# An antibody Fv against a bacterial decarboxylase

The target, a predicted 4-carboxymuconolactone decarboxylase: MLFTAFFKEAEVDPKEIAKKTGKTAKLYFSTVKEEEKPYNLWRHFDKELAKDMSLYITGQMYAREKIPHQTRQLVTVAALTVLSKPDELKLHTHAALNVGCTKEEIAEVIFQTSIYGGVPAANTALTVLKEVLEERGEE

The starting Fv: VH: EVQLVESGAEVKKPGSSVKVSCKASGGTFSKDVISWVRQAPGQGLEWMGRIIVSTGSTRYAQKFQGRVTITADESTSTAYMELSSLRSEDTAVYYCARSDELSPENGFDYWGQGTTVTVSS VL: QSALTQPASVSGSLGQSVTISCTGTSSDIGQFLFVSWYQQHPGKAPNLMIYDDERASGVSNRFSGSKSGNTASLTISGLQAEDEADYYCSSWAGNRGFVFGGGTKLTVL

Computed backbone of the complex, before any changes:
């Protein structure tokens, strides 16, 4: 119901929405290994649902203009750090770097979250950041 | 229509600094990513760094790290690039160029006219 | 020493087509993902022609871009005298910023 209504309200040209979805996914997640992408996990179980989720999350949510990509991804890193979700954090650490955040900005966000989510969650997040930087050759 | 107008040509001595301005008009400066790109005589384009105006976040090319400072003033819609410890190799035309913060990967759709900086003794 | 390699010069006759190549690696500048093309006439600032596989606003459909593997190509059909210029490719490298190719001088014969 809400998912269907969202697409109707944002409806201009389905071809343009699909194009923006593909471009945003390329920008955010092109450096993520295919086996690590949740899209492929969902697609294994339901191709149509995986596509619908991608159109909504990547094509519509990230298309909102109130904040830039850099801010949006730093907020996402902070949330995933506190939730201690290292697999999802790895995806969004790549996305943050790909949209132009620096390793210093990402690390600073992680440092601050330790006040709220505790040092162990911050340790996990810093380990993920280190791994991502090594994979990218950006140590 | 977005326009970028840079400050005038400069002649500098080795060891000094230069600060080039880039005034934007015709758009929404707070949504801009301003890059600085230089071109030495007879040479190609070289990206120096950028500022995301909305957040103040800067990034510099490794070659210029420590010598370049990029700033922006939203009240005047003006970006600045300061290059210190100038050498003769820094003689070049310095361009400001903008991209959209929502699609930074789409390249530089607007460019300043270029500022010639000559470094000689 | 650019991470993007372009031929130093290319030439073509009026009305013919030319292709300018831009070859990169995925190791030192991130992924070779979003390639843009710029035209620069002498004494002028560069002008965006192509970003990714799309023409910039107001650019003639004689200009097209494509990419296969680590090589991007700018094709100019129906060559005109005003196409004589320097052409640069660039790639978006995320947190590393932009990188430019060394440039290609196009001569129209």
């Amino acid at each position: 119901m809400l998912f269907t209504a969202f697409f109707k309200e944002a409806e201009v040209d389905p071809k343009e929405i699909a194009k923006k979805t593909g471009k945003t996914a390329k920008l955010y997640f092109s450096t993520v290994k295919e086996e690590e992408k949740p899209y492929n996990l969902w697609r294994h179980f339901d191709k149509e649902l995986a596509k619908d989720m991608s159109l909504y999350i990547t094509g519509q949510m990230y298309a909102r203009e109130k904040i830039p990509h850099q801010t949006r991804q730093l907020v996402t890193v902070a949330a995933l750090t506190v939730l201690s979700k290292p697999d999802e954090l790895k995806l969004h650490t790549h996305a943050a770097l790909n949209v132009g955040c620096t390793k210093e900005e990402i690390a600073e966000v992680i440092f601050q979250t330790s006040i709220y989510g505790g040092v162990p969650a911050a340790n996990t997040a810093l380990t993920v950041l280190k791994e991502v930087l090594e994979e990218r050759g950006e140590e | 229509e977005v326009q970028l107008v840079e400050s005038g040509a400069e002649v500098k001595k080795p060891g000094s600094s230069v600060k080039v301005s880039c005034k934007a008009s015709g758009g929404t400066f707070s949504k801009d990513v301003i890059s600085w790109v230089r071109q030495a005589p007879g040479q190609g384009l070289e990206w120096m760094g950028r500022i995301i105006v909305s957040t103040g976040s800067t990034r510099y090319a490794q070659k210029f790290q420590g010598r370049v400072t990029i700033t922006a003033d939203e009240s005047t819609s003006t970006a600045y690039m300061e290059l210190s410890s100038l050498r003769s190799e820094d003689t070049a035309v310095y361009y400001c160029a903008r991209s959209d913060e929502l699609s930074p990967e789409n390249g530089f759709d607007y460019w300043g006219q270029g500022t010639t900086v000559t470094v000689s003794s | 020493q650019s991470a993007l390699t372009q031929p130093a010069s290319v030439s073509g006759s009026l009305g013919q087509s030319v292709t300018i190549s831009c070859t990169g690696t995925s190791s030192d500048i991130g992924q070779f993902l979003f390639v843009s093309w710029y035209q620069q006439h002498p004494g002028k600032a560069p002008n965006l022609m192509i970003y990714d596989d799309e023409r910039a606003s107001g650019v003639s459909n004689r200009f097209s871009g494509s990419k296969s593997g680590n090589t991007a190509s700018l094709t100019i059909s129906g060559l005109q005298a005003e196409d004589e210029a320097d052409y640069y490719c660039s790639s978006w490298a995320g947190n590393r910023g932009f990188v430019f190719g060394g440039g290609t001088k196009l001569t129209v014969l």

Numbering is sequential along each chain. Binder residues carry the prefix H: (heavy) or L: (light), and target residues have none.

The site has three parts. A helix bearing K23, K26 and L27 faces CDR-L1, CDR-L2 and part of CDR-H3. The stretch from E65 to Q70 meets the heavy chain. Residues L97 to E105, with nearby R136 and E138, face CDR-L3 and CDR-H2.

All structures and outcomes here are computed, and none has been confirmed by experiment. Each variant is built on the running best, initially the starting Fv, and compared with it.

## The lysine-bearing helix and neighbouring contacts

In the presence of L:E54→Q and L:N95→D, predicted binding is greatly diminished. Originally, L:E54 forms a salt bridge with K19, while L:N95 hydrogen bonds to R136, E138 and the backbone of L97. The variant removes one negative charge and adds another, but it cannot be placed reliably on the target, and neither change can be singled out.

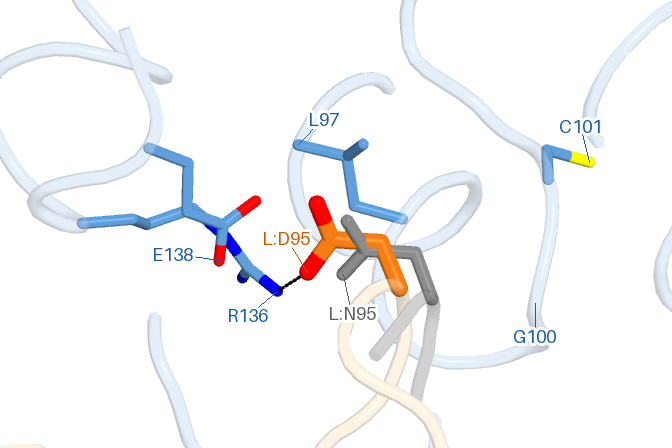
L:N95→D beside L97, R136 and E138, with the old side chain gray, the new one orange and target residues blue. Throughout, dashed lines are the polar contacts of just the one model drawn; a bond that most other predictions lack is treated as absent in the text.

The model suggests that H:S103→R with L:L33→P enhances recognition, and this variant becomes the running best. The proline keeps the leucine's backbone hydrogen bond to K26 and rests against that residue instead of S30. H:R103 grazes K23, where the serine had no lasting contact. K23 also trades its hydrogen bond to H:N106 for salt bridges with L:D52 and L:D53, which may account for the gain.

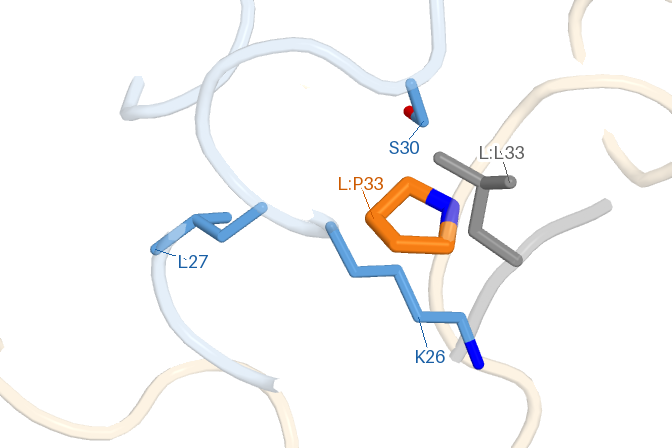
L:L33→P beside K26, L27 and S30.

The next variant combines H:E105→Y and L:P33→L, and the predicted outcome is essentially no change. The tyrosine lies against L27, whereas the glutamate lay against K23. Leucine preserves the hydrogen bond to K26, a backbone contact that does not require proline. The running best stands.

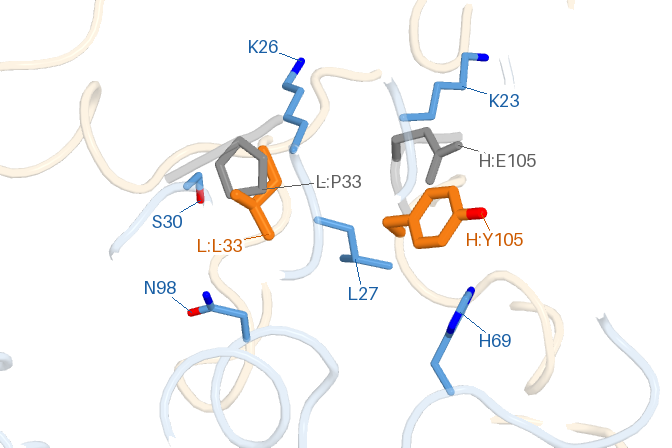
L:P33→L and H:E105→Y near K23, K26, L27 and S30.

When H:S54→Y and L:P33→T are modelled, the complex is strongly destabilized. In the running best, H:S54 only brushes P68, and L:P33 sits against K26. Tyrosine may crowd the interface or threonine may reshape CDR-L1, but no dependable structure is available to decide.

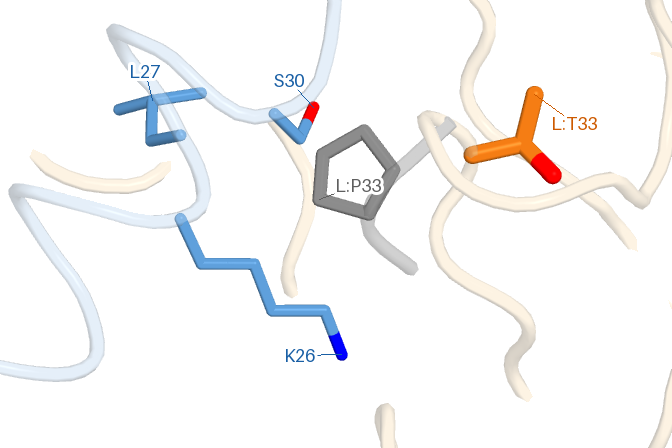
L:P33→T beside K26, L27 and S30.

## Around P68 and across the light chain

H:E101→R is expected to impair binding severely. The glutamate rests against P68, and with arginine the model finds no convincing arrangement. This change is made alone, so the loss belongs to it, perhaps through the greater length or the reversed charge.

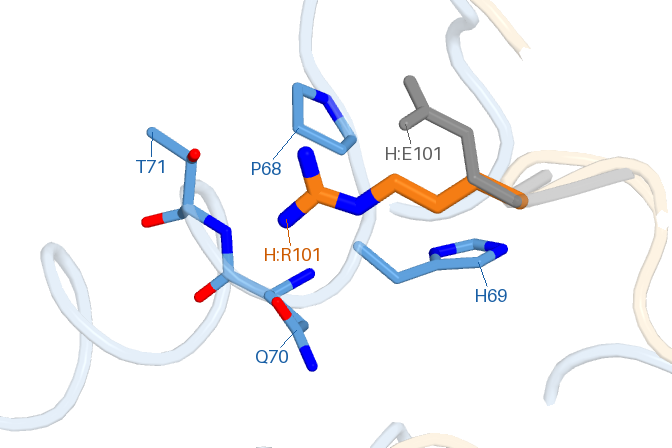
H:E101→R laid onto the earlier design's pose, near P68, H69 and Q70.

With L:F34→H and L:N95→R present, modelled binding appears much diminished. L:F34 ordinarily covers K26 and L27, a nonpolar contact that histidine may reproduce poorly. Arginine replaces a compact hydrogen-bonding group with a long cation near R136. Either could contribute, as the variant's placement is uncertain.

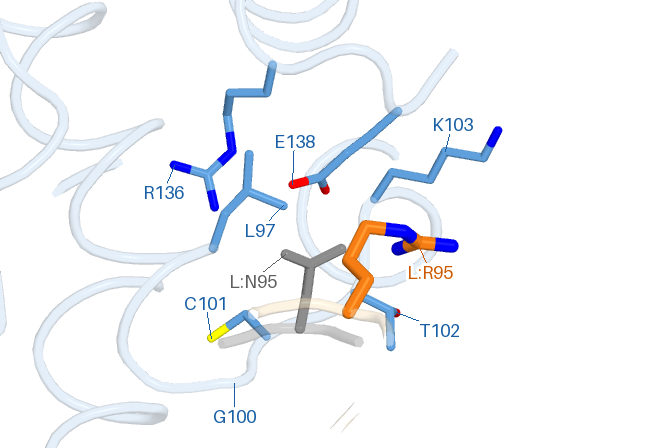
L:N95→R near L97, G100, R136 and E138.

The model suggests that L:F34→W with L:G94→Y greatly hinders recognition. Both add bulk, one against K26 and L27, the other where glycine skims L97, N98 and G100. Crowding is plausible, although no trustworthy complex emerges to show it.

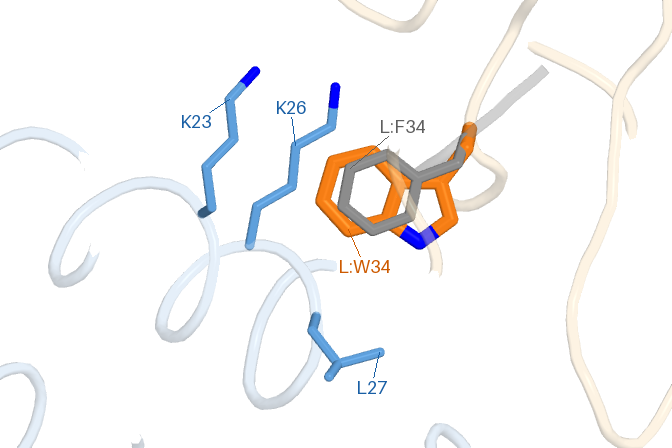
L:F34→W beside K23, K26 and L27.

A single change, L:D52→Y, brings a steep decline in predicted binding. The aspartate pairs with both K23 and K26, and a large, neutral tyrosine cannot supply those salt bridges. The variant has no well-defined binding mode, suggesting that a small acid suits this position.

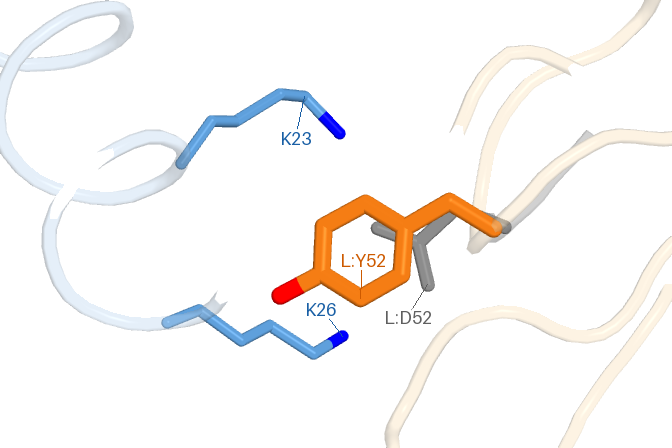
L:D52→Y laid onto the earlier design's pose, beside K23 and K26.

## The surface around V99 and its flanks

When H:P104→I is modelled, the complex is greatly stabilized, and the variant becomes the running best. Proline lies against L27, whereas isoleucine lightly touches Q70 and V99. Elsewhere, L:F32 gains contact with S30, and L:D52 loses its salt bridge to K26. These shifts do not readily explain so large a gain; release of proline's backbone constraint may help CDR-H3 settle.

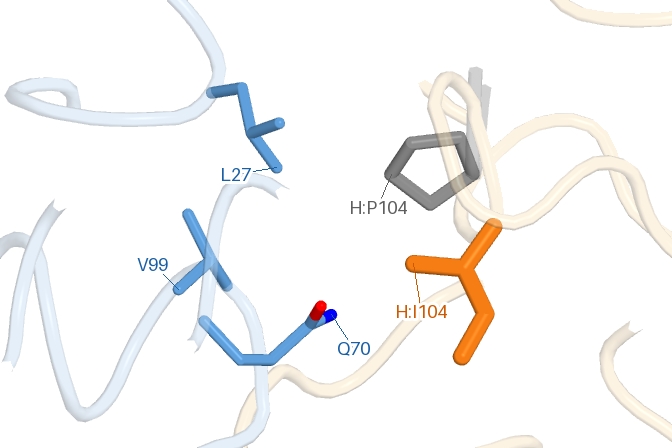
H:P104→I among L27, Q70 and V99.

L:N95→T is predicted to impair binding. Threonine still touches L97 and hydrogen bonds to E138, but the bonds to R136 and the L97 backbone disappear, along with packing against G100. Branching close to the main chain may make it a poorer fit.

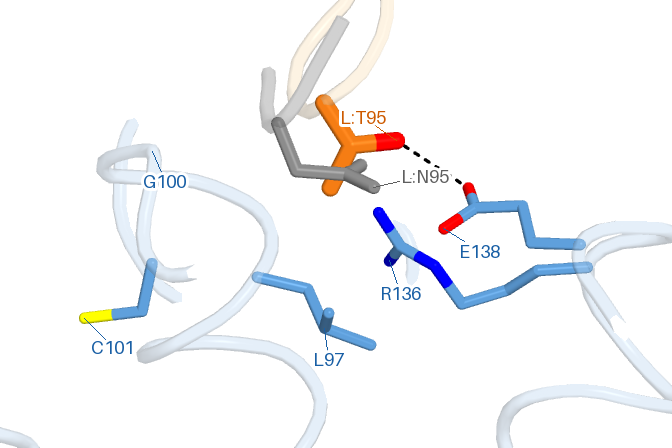
L:N95→T near L97, G100, R136 and E138.

In the presence of H:S57→Y, computed binding is sharply diminished. Serine hydrogen bonds to the target's E105, which tyrosine scarcely contacts. Both have a hydroxyl, but the ring probably carries it too far out. L:D52 regains K26, while L:F32 leaves S30.

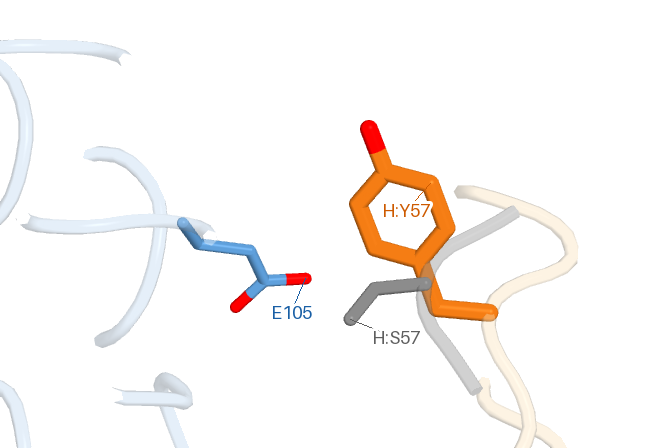
H:S57→Y beside the target's E105.

The model suggests that L:Q31→R with L:W92→Y hinders recognition. Arginine gives up glutamine's contact with T31 to bond with the backbone of R136. Tyrosine retains tryptophan's hydrogen bond to the N98 backbone but loses its packing against L27, V99 and G100, and L:F32 withdraws from S30 and N98. Lost packing may outweigh the new contacts, though the two changes cannot be separated.

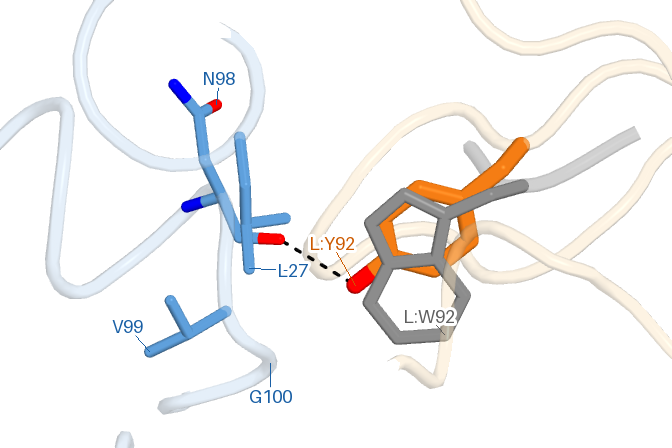
L:W92→Y among L27, N98, V99 and G100.

## CDR-H3 along E65 to H69

H:E101→N and H:R103→G are made together, and the computed outcome is a large decline. They replace the glutamate against P68 and an arginine that, in the running best, hydrogen bonds to T24. No reliable complex results. This agrees with the earlier sensitivity of H:E101, although glycine could also loosen the loop.

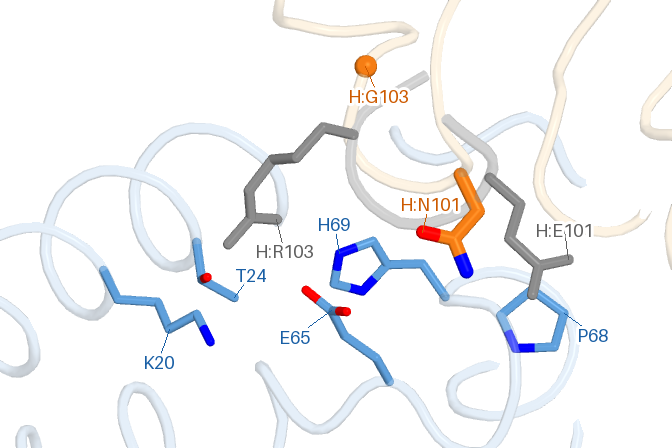
H:E101→N and H:R103→G near T24, E65, P68 and H69.

When H:L102→R is modelled, the complex is about as stable as before, so leucine stays. Arginine keeps the packing against E65 and the backbone hydrogen bond to H69, and adds a salt bridge to E65. The cost of stripping water from the charges may cancel their attraction.

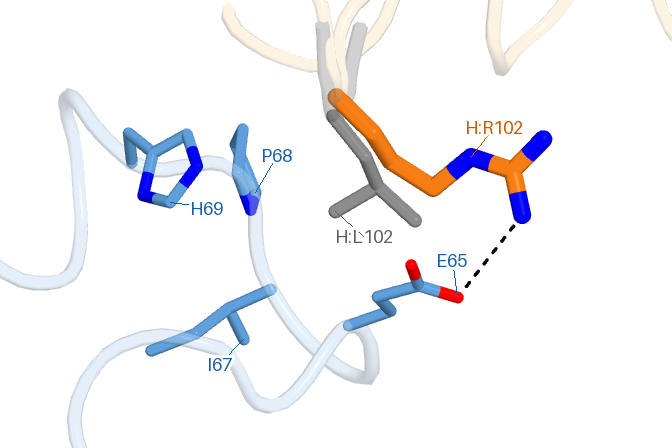
H:L102→R beside E65, I67, P68 and H69.

## The light-chain loops and adjoining CDR-H3

L:W92→F with L:N95→D is expected to improve binding, and both changes enter the running best. Phenylalanine keeps only the V99 contact. Aspartate preserves the packing and backbone hydrogen bond with L97 and forms a salt bridge with R136, despite the like charge of nearby E138. L:Q31 gains a backbone hydrogen bond to S30, while H:L102 loses its bond to H69 and L:F32 leaves S30 and N98. The new salt bridge may help, but the same aspartate fares badly alongside L:E54→Q in the starting Fv, so the accompanying residues seem to matter.

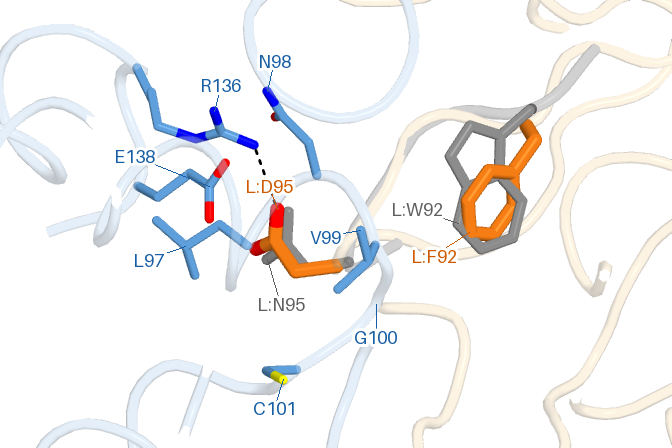
L:N95→D and L:W92→F near L97, V99, R136 and E138.

With H:R103→K and L:A93→L present, predicted binding is enhanced, and the pair is carried forward. Arginine's hydrogen bond, now to H69, gives way to a glancing contact between lysine and E65. Leucine just reaches R136, whereas alanine had no persistent partner. L:R96 settles against E138, while L:Q31 and L:F92 lose their packing against T31 and V99, respectively. The contacts offer no clear reason for the improvement.

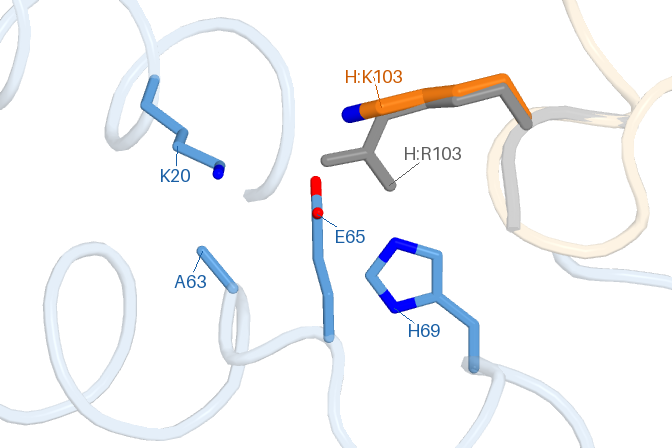
H:R103→K near K20, A63, E65 and H69.

The model suggests that L:P33→L with L:E54→T hinders recognition. Leucine maintains contact with K26 and S30 and adds a backbone hydrogen bond to K26. Threonine, however, loses the glutamate's salt bridge to K23, and L:K67 comes close to the similarly charged K26. Since leucine is tolerated in an earlier pairing, the missing acid is the likelier cause, though it is not tested alone.

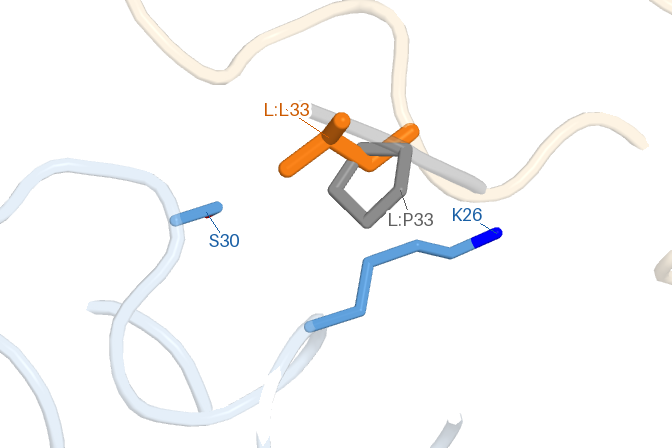
L:P33→L beside K26 and S30.

## The interface as a whole

The best design carries H:S103→K, H:P104→I, L:L33→P, L:W92→F, L:A93→L and L:N95→D, and its predicted binding is far better than that of the starting Fv.

Its sequence: VH: EVQLVESGAEVKKPGSSVKVSCKASGGTFSKDVISWVRQAPGQGLEWMGRIIVSTGSTRYAQKFQGRVTITADESTSTAYMELSSLRSEDTAVYYCARSDELKIENGFDYWGQGTTVTVSS VL: QSALTQPASVSGSLGQSVTISCTGTSSDIGQFPFVSWYQQHPGKAPNLMIYDDERASGVSNRFSGSKSGNTASLTISGLQAEDEADYYCSSFLGDRGFVFGGGTKLTVL

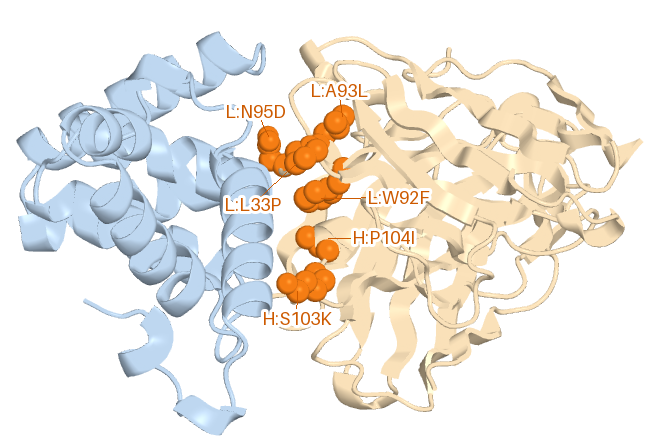
The whole final complex, with the target pale blue, the binder pale orange and side chains that differ from the start as orange spheres.

Against the lysine-bearing helix, the predictions favor an acidic cluster: L:D52, L:D53 and L:E54 around K23, with L:D52 also reaching K26. Beside it, L:P33 and L:F34 provide nonpolar packing. In CDR-L3, they favor asparagine or aspartate at L:95, preserving the backbone bond to L97 and engaging R136. Aspartate succeeds in company with L:F92, and L:L93 with H:K103, so these are supported only as pairs.

On the heavy chain, the predictions favor a small hydrogen-bonding side chain at H:57 for the target's E105, glutamate at H:101 against P68, and isoleucine over proline at H:104. H:102 accepts either leucine or arginine along E65.

They argue against tyrosine at H:57 or L:52, arginine at H:101 and threonine at L:95. Less certainly, because the evidence comes from paired changes, they discourage replacing L:F34, neutralizing L:E54, or adding bulk at H:54 or L:94.